The starting design is a 119-residue nanobody modelled against profilin, an actin-binding protein, from Rhabditomorpha nematodes. It lies across the helices at the two ends of the target's chain. All structures and outcomes described here are computed, with designs judged at the predicted interface, and none is measured.

Target sequence: MSGWDAYINTITGASPAIKRAAIVDGTSGAVWARTQDANTFSATEAELKKFVSLFDNLSDVPAQGADLEDVHYIVPRTEENLIFGKKDKSGFFAAKTKSAVLIAVYEGENQVSAQVRASVEKLAKYLESIGY

Starting nanobody: QVQLQESGGGLVQAGGSLRLSCAASGITEDTPPMAWYRQTPGKQRERIAIIINVDNPRYVDSVKGRFTISRDDAKNTMYLQMNSLIPEDTAVYYCNLDRLKNLDPEDFWGRGTQVTVSS

Predicted starting complex, target first:
């Protein structure tokens, strides 16, 4: 457990609202790192392959929503290289880099979700800056 | 305090090989990302290879297939195997360690080692 796990620890440590996180291959959805143990990010390989493919046609995503960990989220809108979903008082942010998709699942509303988004986007920008 | 020390540079004829090493000290993390950069006079440093773990190295096109980055985490040492060298590879080669501290980037650099490829 090394290298990519450090970024998982960084993003979950950025906010107590971030409950689970993963970094996955941007094309295949293969897991490079994820939260484990008590807070395992439990999305399957098949689910992740479908999930990362959502970035291929962002305009269609709000109509269909998104599934992670066998939970269906409403996607109110997408932005360039960003998908975010909501269910009740929880949600996710997923940011695509050149090589990967960074996923953070969080609990909270309004200002909490804005802080989570900022943390996810900051880590994604960093990964792009180092070639991923 | 993180410190990086490159070694293995020198003069080599075109078609030859060199192996660069970067020894890292003062690291409290298991496997921070490490990279090789190079710089020719009058140009900006270029990242040519990066390794986060052994499974996912990245290379720029100009060195892909000729250079191999690797690491020995037990020794906290990164390597660059440089094969089929050409005069255009002449540069100062720098070891870089890049980490996040509270989501802020923090870079560490070695002093550099000169590689000169003669025709």
């Amino acid at each position: 457990m090394s290298g990519w796990d450090a970024y998982i620890n960084t993003i979950t440590g950025a906010s107590p609202a971030i409950k689970r996180a993963a970094i996955v291959d941007g094309t295949s959805g293969a897991v490079w790192a994820r939260t484990q143990d008590a807070n395992t990010f439990s999305a399957t390989e098949a689910e992740l392959k479908k999930f990362v493919s959502l970035f291929d046609n962002l305009s269609d995503v709000p109509a269909q929503g998104a599934d992670l960990e066998d939970v269906h989220y409403i996607v109110p809108r997408t932005e360039e290289n960003l998908i975010f979903g909501k269910k009740d008082k929880s949600g996710f942010f997923a940011a695509k880099t050149k090589s990967a998709v960074l996923i953070a699942v969080y609990e909270g509303e309004n200002q909490v979700s804005a802080q989570v988004r900022a943390s996810v986007e900051k880590l994604a920008k960093y990964l792009e800056s180092i070639g991923y | 305090q993180v410190q990086l020390q490159e070694s293995g540079g020198g003069l080599v004829q075109a078609g030859g090989s060199l192996r660069l090493s970067c020894a890292a000290s003062g690291i409290t993390e298991d496997t921070p990302p490490m990279a090789w950069y190079r710089q020719t006079p009058g140009k900006q440093r270029e990242r040519i290879a990066i390794i986060i773990n052994v499974d996912n190295p990245r290379y720029v096109d100009s060195v892909k297939g000729r250079f191999t980055i690797s690491r020995d985490d037990a020794k906290n040492t990164m390597y660059l195997q440089m094969n089929s060298l050409i005069p255009e590879d002449t540069a100062v080669y720098y070891c870089n360690l890049d980490r996040l501290k509270n989501l802020d980037p923090e870079d560490f650099w070695g002093r550099g080692t000169q590689v000169t490829v003669s025709s």

Residues are numbered sequentially along each chain, not by an antibody scheme. The binder's CDR1 meets the target's G3 and Y7, while CDR2 covers W4, I130 and Y132. CDR3 lies over T10, K122 and Y126, and framework residue R47 reaches S129 and I130. Each new design is compared with the parent, the best design up to that point.

What happens when I50→W, I52→V and L100→F are made together? In the parent, I50 rests on the target's I130 and Y132, I52 on G3, W4, Y7 and Y132, and L100 on Y7, T10 and Y126. The design ranks far worse. It has no reliable predicted pose, so there are no new contacts to interpret, and no single mutation can be blamed.

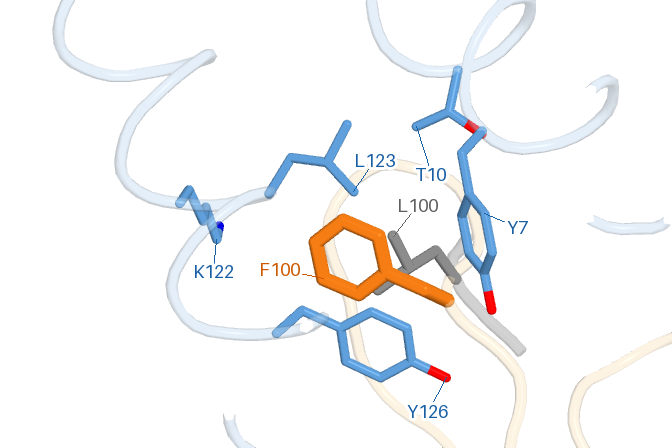
L100→F near the target's Y7, T10 and Y126, with the old side chain in gray, the new one in orange and target residues in blue. The close-ups each come from a single predicted structure, whose polar contacts are dashed; a bond that most other predictions lack is treated as absent in the text.

What does L100→G do by itself? It removes the CDR3 side chain lying against the target's Y7, T10 and Y126. The ranking is about the same, so the parent stays. The backbone of G100 hydrogen-bonds to T10, and the binder's P33 and R58 gain contacts, while D104 loses its salt bridge to the target's K122 and P105 leaves Y126. Gains and losses may cancel, and the leucine appears dispensable here.

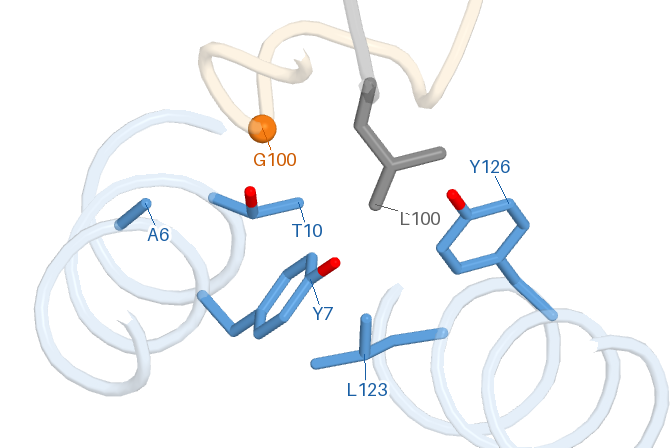
L100→G with the target's Y7, T10 and Y126.

How does the combination of N53→D, D104→Y and P105→E fare? N53 in CDR2 touches the target's W4, while in CDR3, D104 pairs with K122 and P105 leans on Y126. This design is roughly level with the parent and is not kept. D53 adds a hydrogen bond to W4, Y104 lies along K122 and hydrogen-bonds to it, and E105 finds no stable partner. A gain at one position could be masking a loss at another.

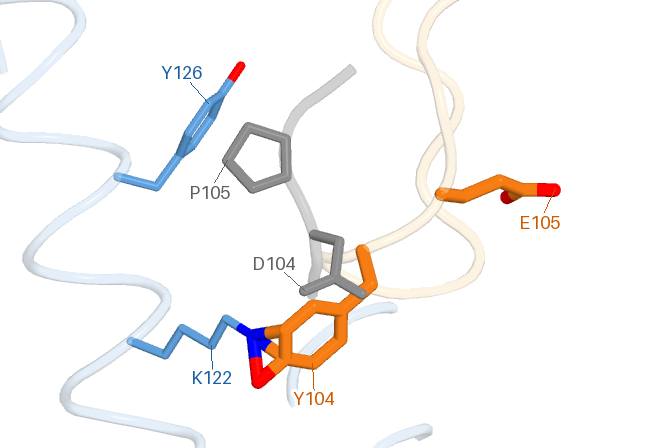
D104→Y and P105→E with the target's K122 and Y126.

What about I50→W alone? This CDR2 isoleucine sits against the target's I130 and Y132. The ranking hardly moves, and isoleucine stays. W50 packs against G131 and Y132 and hydrogen-bonds to the G131 backbone, while the binder's P33 shifts from Y7 to I130. There seems to be room for a large ring, so tryptophan alone does not explain the poor result of the first triple mutant.

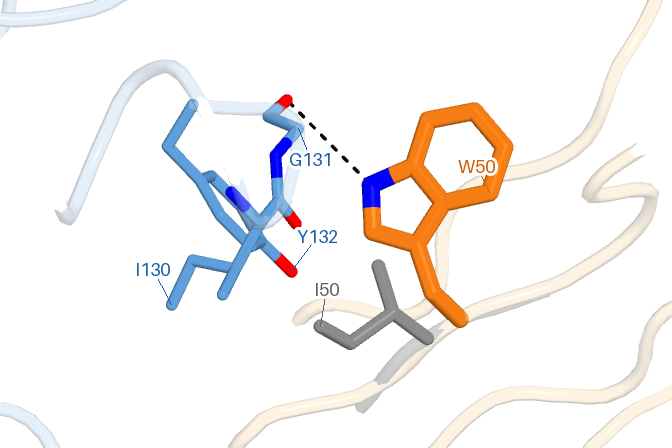
I50→W with the target's I130, G131 and Y132.

What if I52→F is the only mutation? I52 in CDR2 nestles among the target's G3, W4, Y7 and Y132. The design ranks worse and is dropped. Its placement on the target is too uncertain to assign contacts. One inference is that this aromatic-lined site is particular about shape, and that a hydrophobic replacement is not necessarily a fitting one.

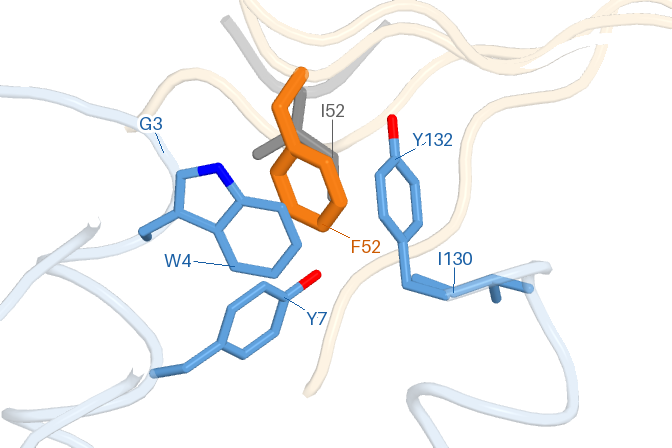
I52→F among the target's G3, W4, Y7 and Y132.

Does P57→R change the ranking? This CDR2 proline only grazes the target's Y132. The result is about even, and the parent stands. Arginine also just brushes Y132, with small adjustments in the contacts of the binder's N56 and D98. The position probably lies too far toward the edge for its side chain to matter much.

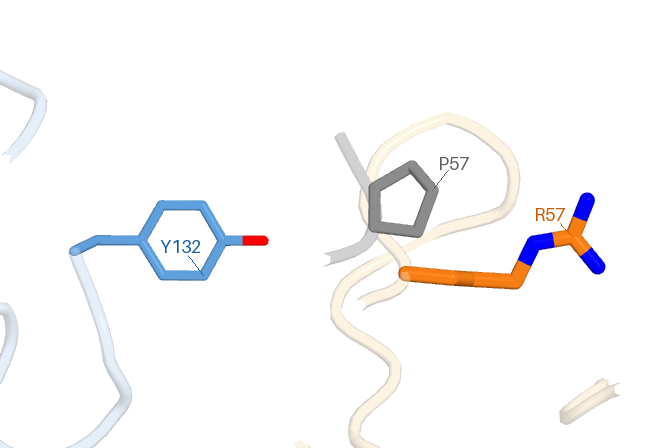
P57→R beside the target's Y132.

Where does T31→Y leave the design? T31 in CDR1 hydrogen-bonds to the backbone of the target's G3. The design ranks much as the parent does and is set aside. Y31 skims M1, S2 and G3 without making that bond, and the binder's L100 slips off T10. The threonine's bond appears to contribute little, and the ring finds nothing substantial to rest on.

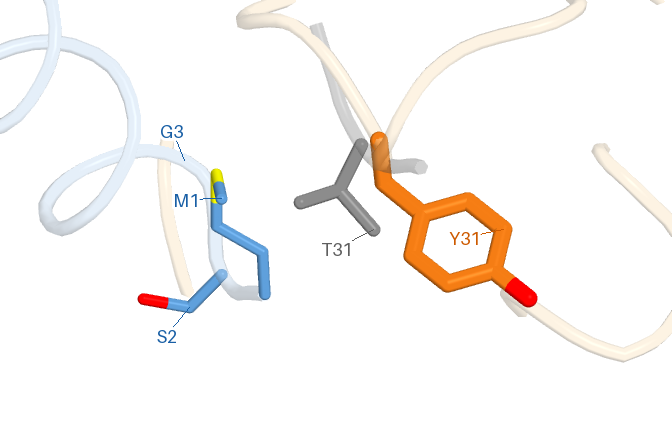
T31→Y with the target's M1, S2 and G3.

What comes of P33→A? The ring of this CDR1 proline presses against the target's Y7. The design ranks better and becomes the parent. A33 makes only glancing contact with Y7, Y126 and I130, so added packing does not explain the gain. Alanine is smaller, frees the backbone and has an amide hydrogen that proline lacks, any of which might help the loop settle.

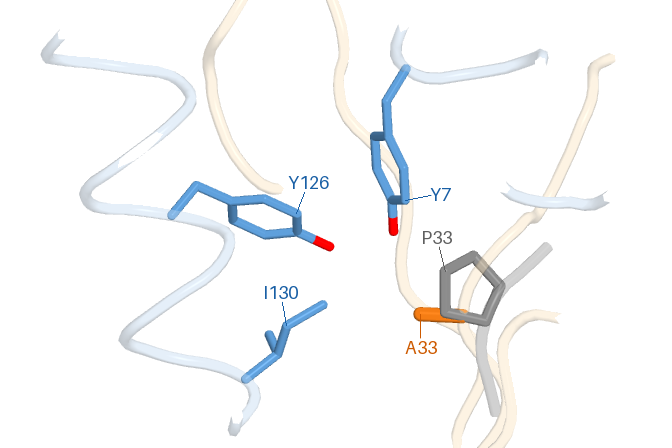
P33→A with the target's Y7, Y126 and I130.

What is the effect of D30→N? In the new parent, this CDR1 aspartate lies against the target's A6. The ranking is essentially unchanged, and D30 is retained. N30 holds no lasting contact, and the binder's I50 loses touch with Y132. Neither the negative charge nor the contact with A6 seems important at this position.

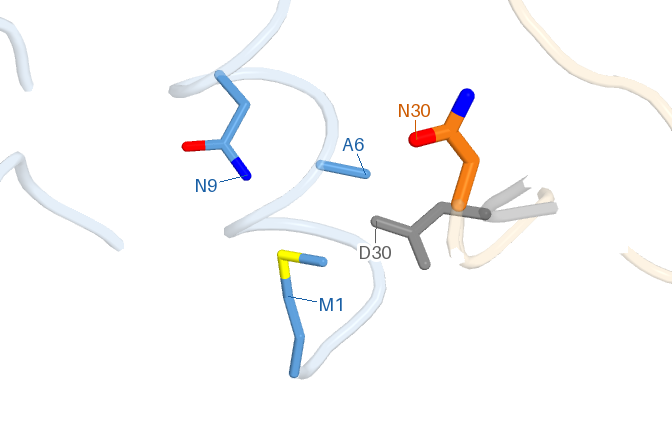
D30→N near the target's M1, A6 and N9.

How do T31→A, P32→Y and N56→H perform together? In CDR1, T31 now has no regular partner, and P32 lies over the target's G3, A6 and Y7. In CDR2, N56 touches W32 and hydrogen-bonds through its backbone to Y132. The design ranks far better, and all three mutations pass into the new parent.

A31 packs against A6 and Y7, and the backbone of Y32 hydrogen-bonds to Y7. H56 keeps the asparagine's contacts and adds a hydrogen bond to the target's W32. Losing another proline may let CDR1 present its backbone to Y7, while histidine offers a ring that can both pack and hydrogen-bond. The credit cannot be divided among the three.

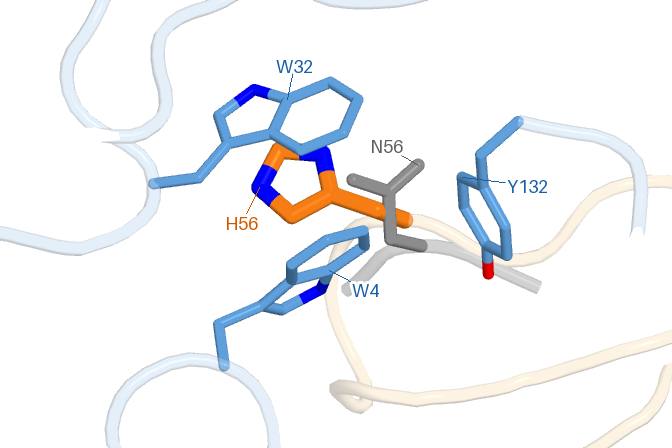
N56→H with the target's W4, W32 and Y132.

What follows from I52→L, L103→F and D104→R? I52 occupies the site formed by the target's G3, W4, Y7 and Y132. In CDR3, L103 contacts T10, S119, K122 and L123, and D104 forms the salt bridge to K122. This combination ranks far worse and is discarded. L52 no longer reaches G3, F103 keeps the leucine's contacts and adds A14, and R104 has no consistent partner. A positive charge in place of the lysine's acidic partner is a plausible cost, as is the altered shape at 52, but neither is isolated.

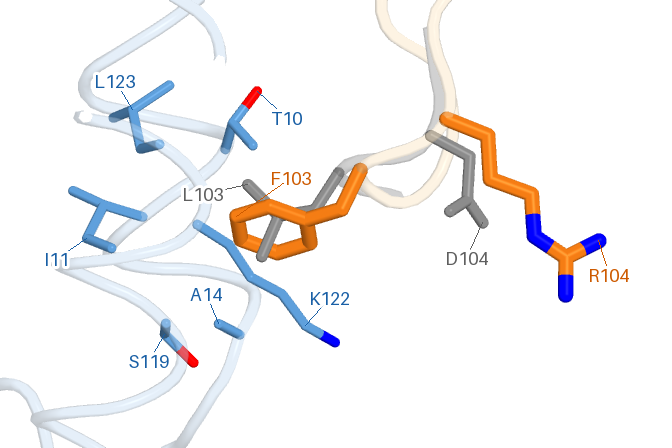
L103→F and D104→R with the target's T10, A14, S119, K122 and L123.

And A31→R with L100→D and D104→T? A31 sits on the target's A6 and Y7, L100 bridges Y7 and Y126, and D104 pairs with K122. The design ranks worse, leaving the parent in place. R31 keeps the alanine's contacts and hydrogen-bonds to T10, and the binder's R58 gains a salt bridge to the target's D25. However, D100 loses Y7, and T104 gives up K122. Since glycine was tolerated at 100, any cost there may come from putting a charge beside aromatic rings. Earlier designs lost the K122 salt bridge without falling in rank, so that loss may not be the whole explanation.

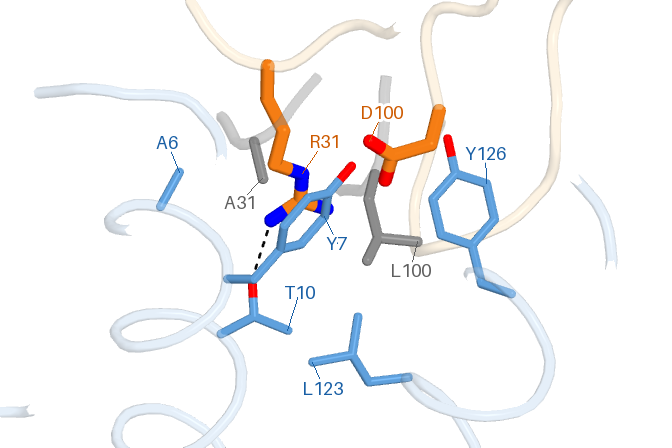
A31→R and L100→D with the target's A6, Y7, T10 and Y126.

What happens with E29→S, Y32→P and H56→N? E29 in CDR1 has no persistent target contact, Y32 bonds through its backbone to Y7, and H56 engages the target's W32 and Y132. The design ranks far worse, and the parent is retained. S29 remains unengaged, P32 returns to G3, A6 and Y7 without the hydrogen bond, and N56 holds Y132 but loses W32. As position 29 is idle in both designs, the earlier gain probably depends on Y32, H56 or both, with A31 insufficient on its own.

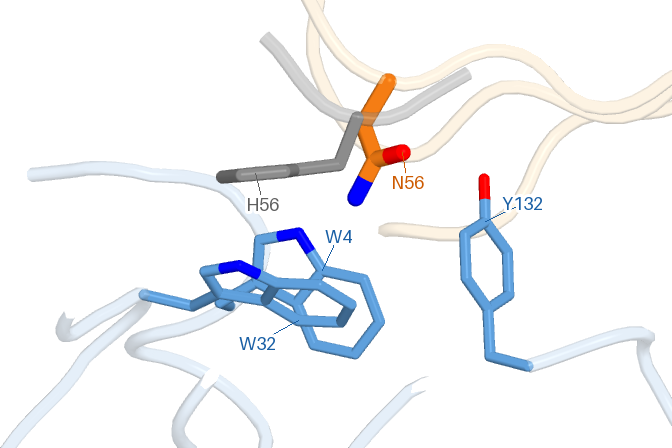
H56→N with the target's W4, W32 and Y132.

What does N53→D do as a single mutation? In this parent, the CDR2 asparagine is only just within reach of the target's S2 and W4. The design ranks better and takes over as parent. D53 packs against W4 and hydrogen-bonds to it, likely because a carboxylate is a good acceptor for the indole NH. The same bond appeared in an earlier design with no net gain, where the accompanying mutations or the different parent may have hidden its value.

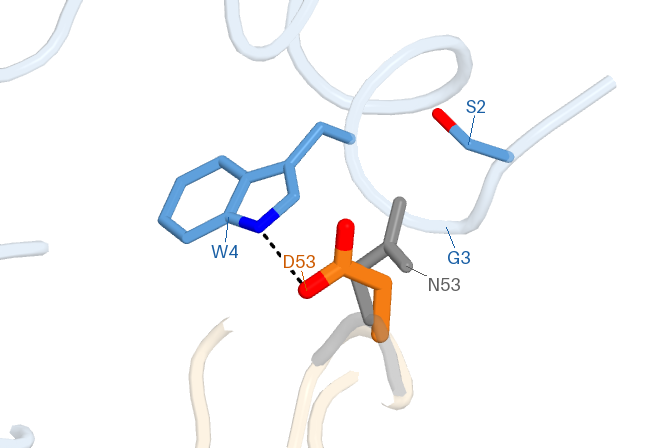
N53→D with the target's S2, G3 and W4.

Does R58→I make a difference? R58 in CDR2 hydrogen-bonds to the target's S99 and lies against Y132. The two designs rank about equally, so arginine stays. I58 keeps the contact with Y132 but cannot make the bond to S99, which suggests that this bond adds little.

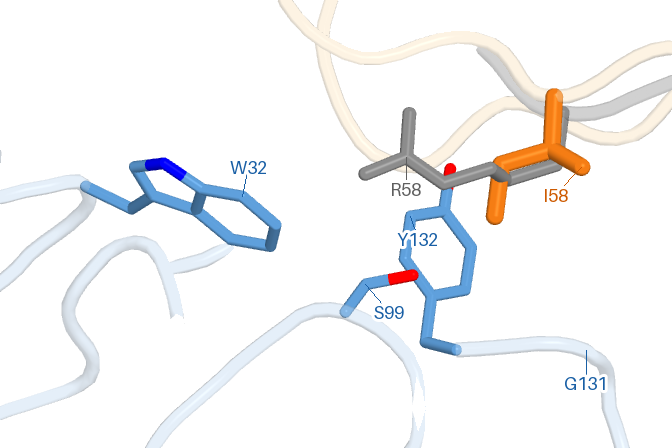
R58→I with the target's S99 and Y132.

The best design overall carries T31→A, P32→Y, P33→A, N53→D and N56→H. It ranks far better than the start, and its interface is predicted with confidence. The backbones of both Y32 and A33 now hydrogen-bond to the target's Y7.

Final nanobody: QVQLQESGGGLVQAGGSLRLSCAASGITEDAYAMAWYRQTPGKQRERIAIIIDVDHPRYVDSVKGRFTISRDDAKNTMYLQMNSLIPEDTAVYYCNLDRLKNLDPEDFWGRGTQVTVSS

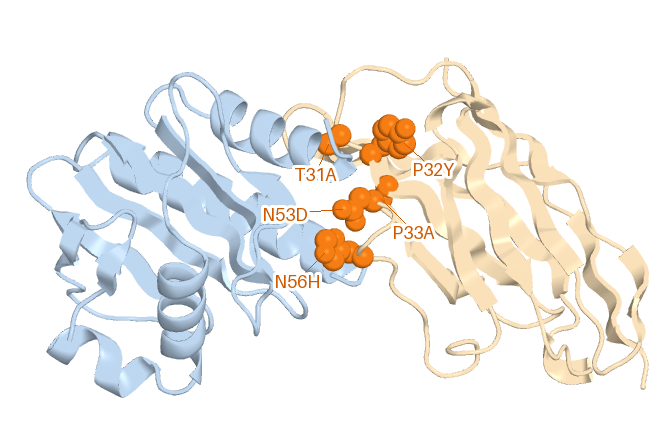
The whole final complex, with the target in pale blue, the binder in pale orange and side chains that differ from the start as orange spheres.

Against this target, the predictions favor a binder that engages the aromatic residues W4, Y7, W32, Y126 and Y132 with both close packing and hydrogen bonds. In CDR1, they favor replacing the prolines at 32 and 33, leaving a backbone able to bond to Y7. In CDR2, they favor isoleucine at 52, aspartate at 53 facing W4, and histidine at 56 facing W32, although the histidine's benefit is never separated from that of Y32. CDR3 in the best design holds Y126 with D98, L100 and P105, places hydrophobic L103 between the helices, and pairs acidic D104 with K122.

Binder positions 30, 50, 57 and 58 tolerate the substitutions tried, without gain. The predictions argue against changing I52, since every design that does so ranks worse, and against restoring P32 and N56 together. With less certainty, because these mutations come only in combinations, they also disfavor an acid at 100 and a positive charge facing the target's K122.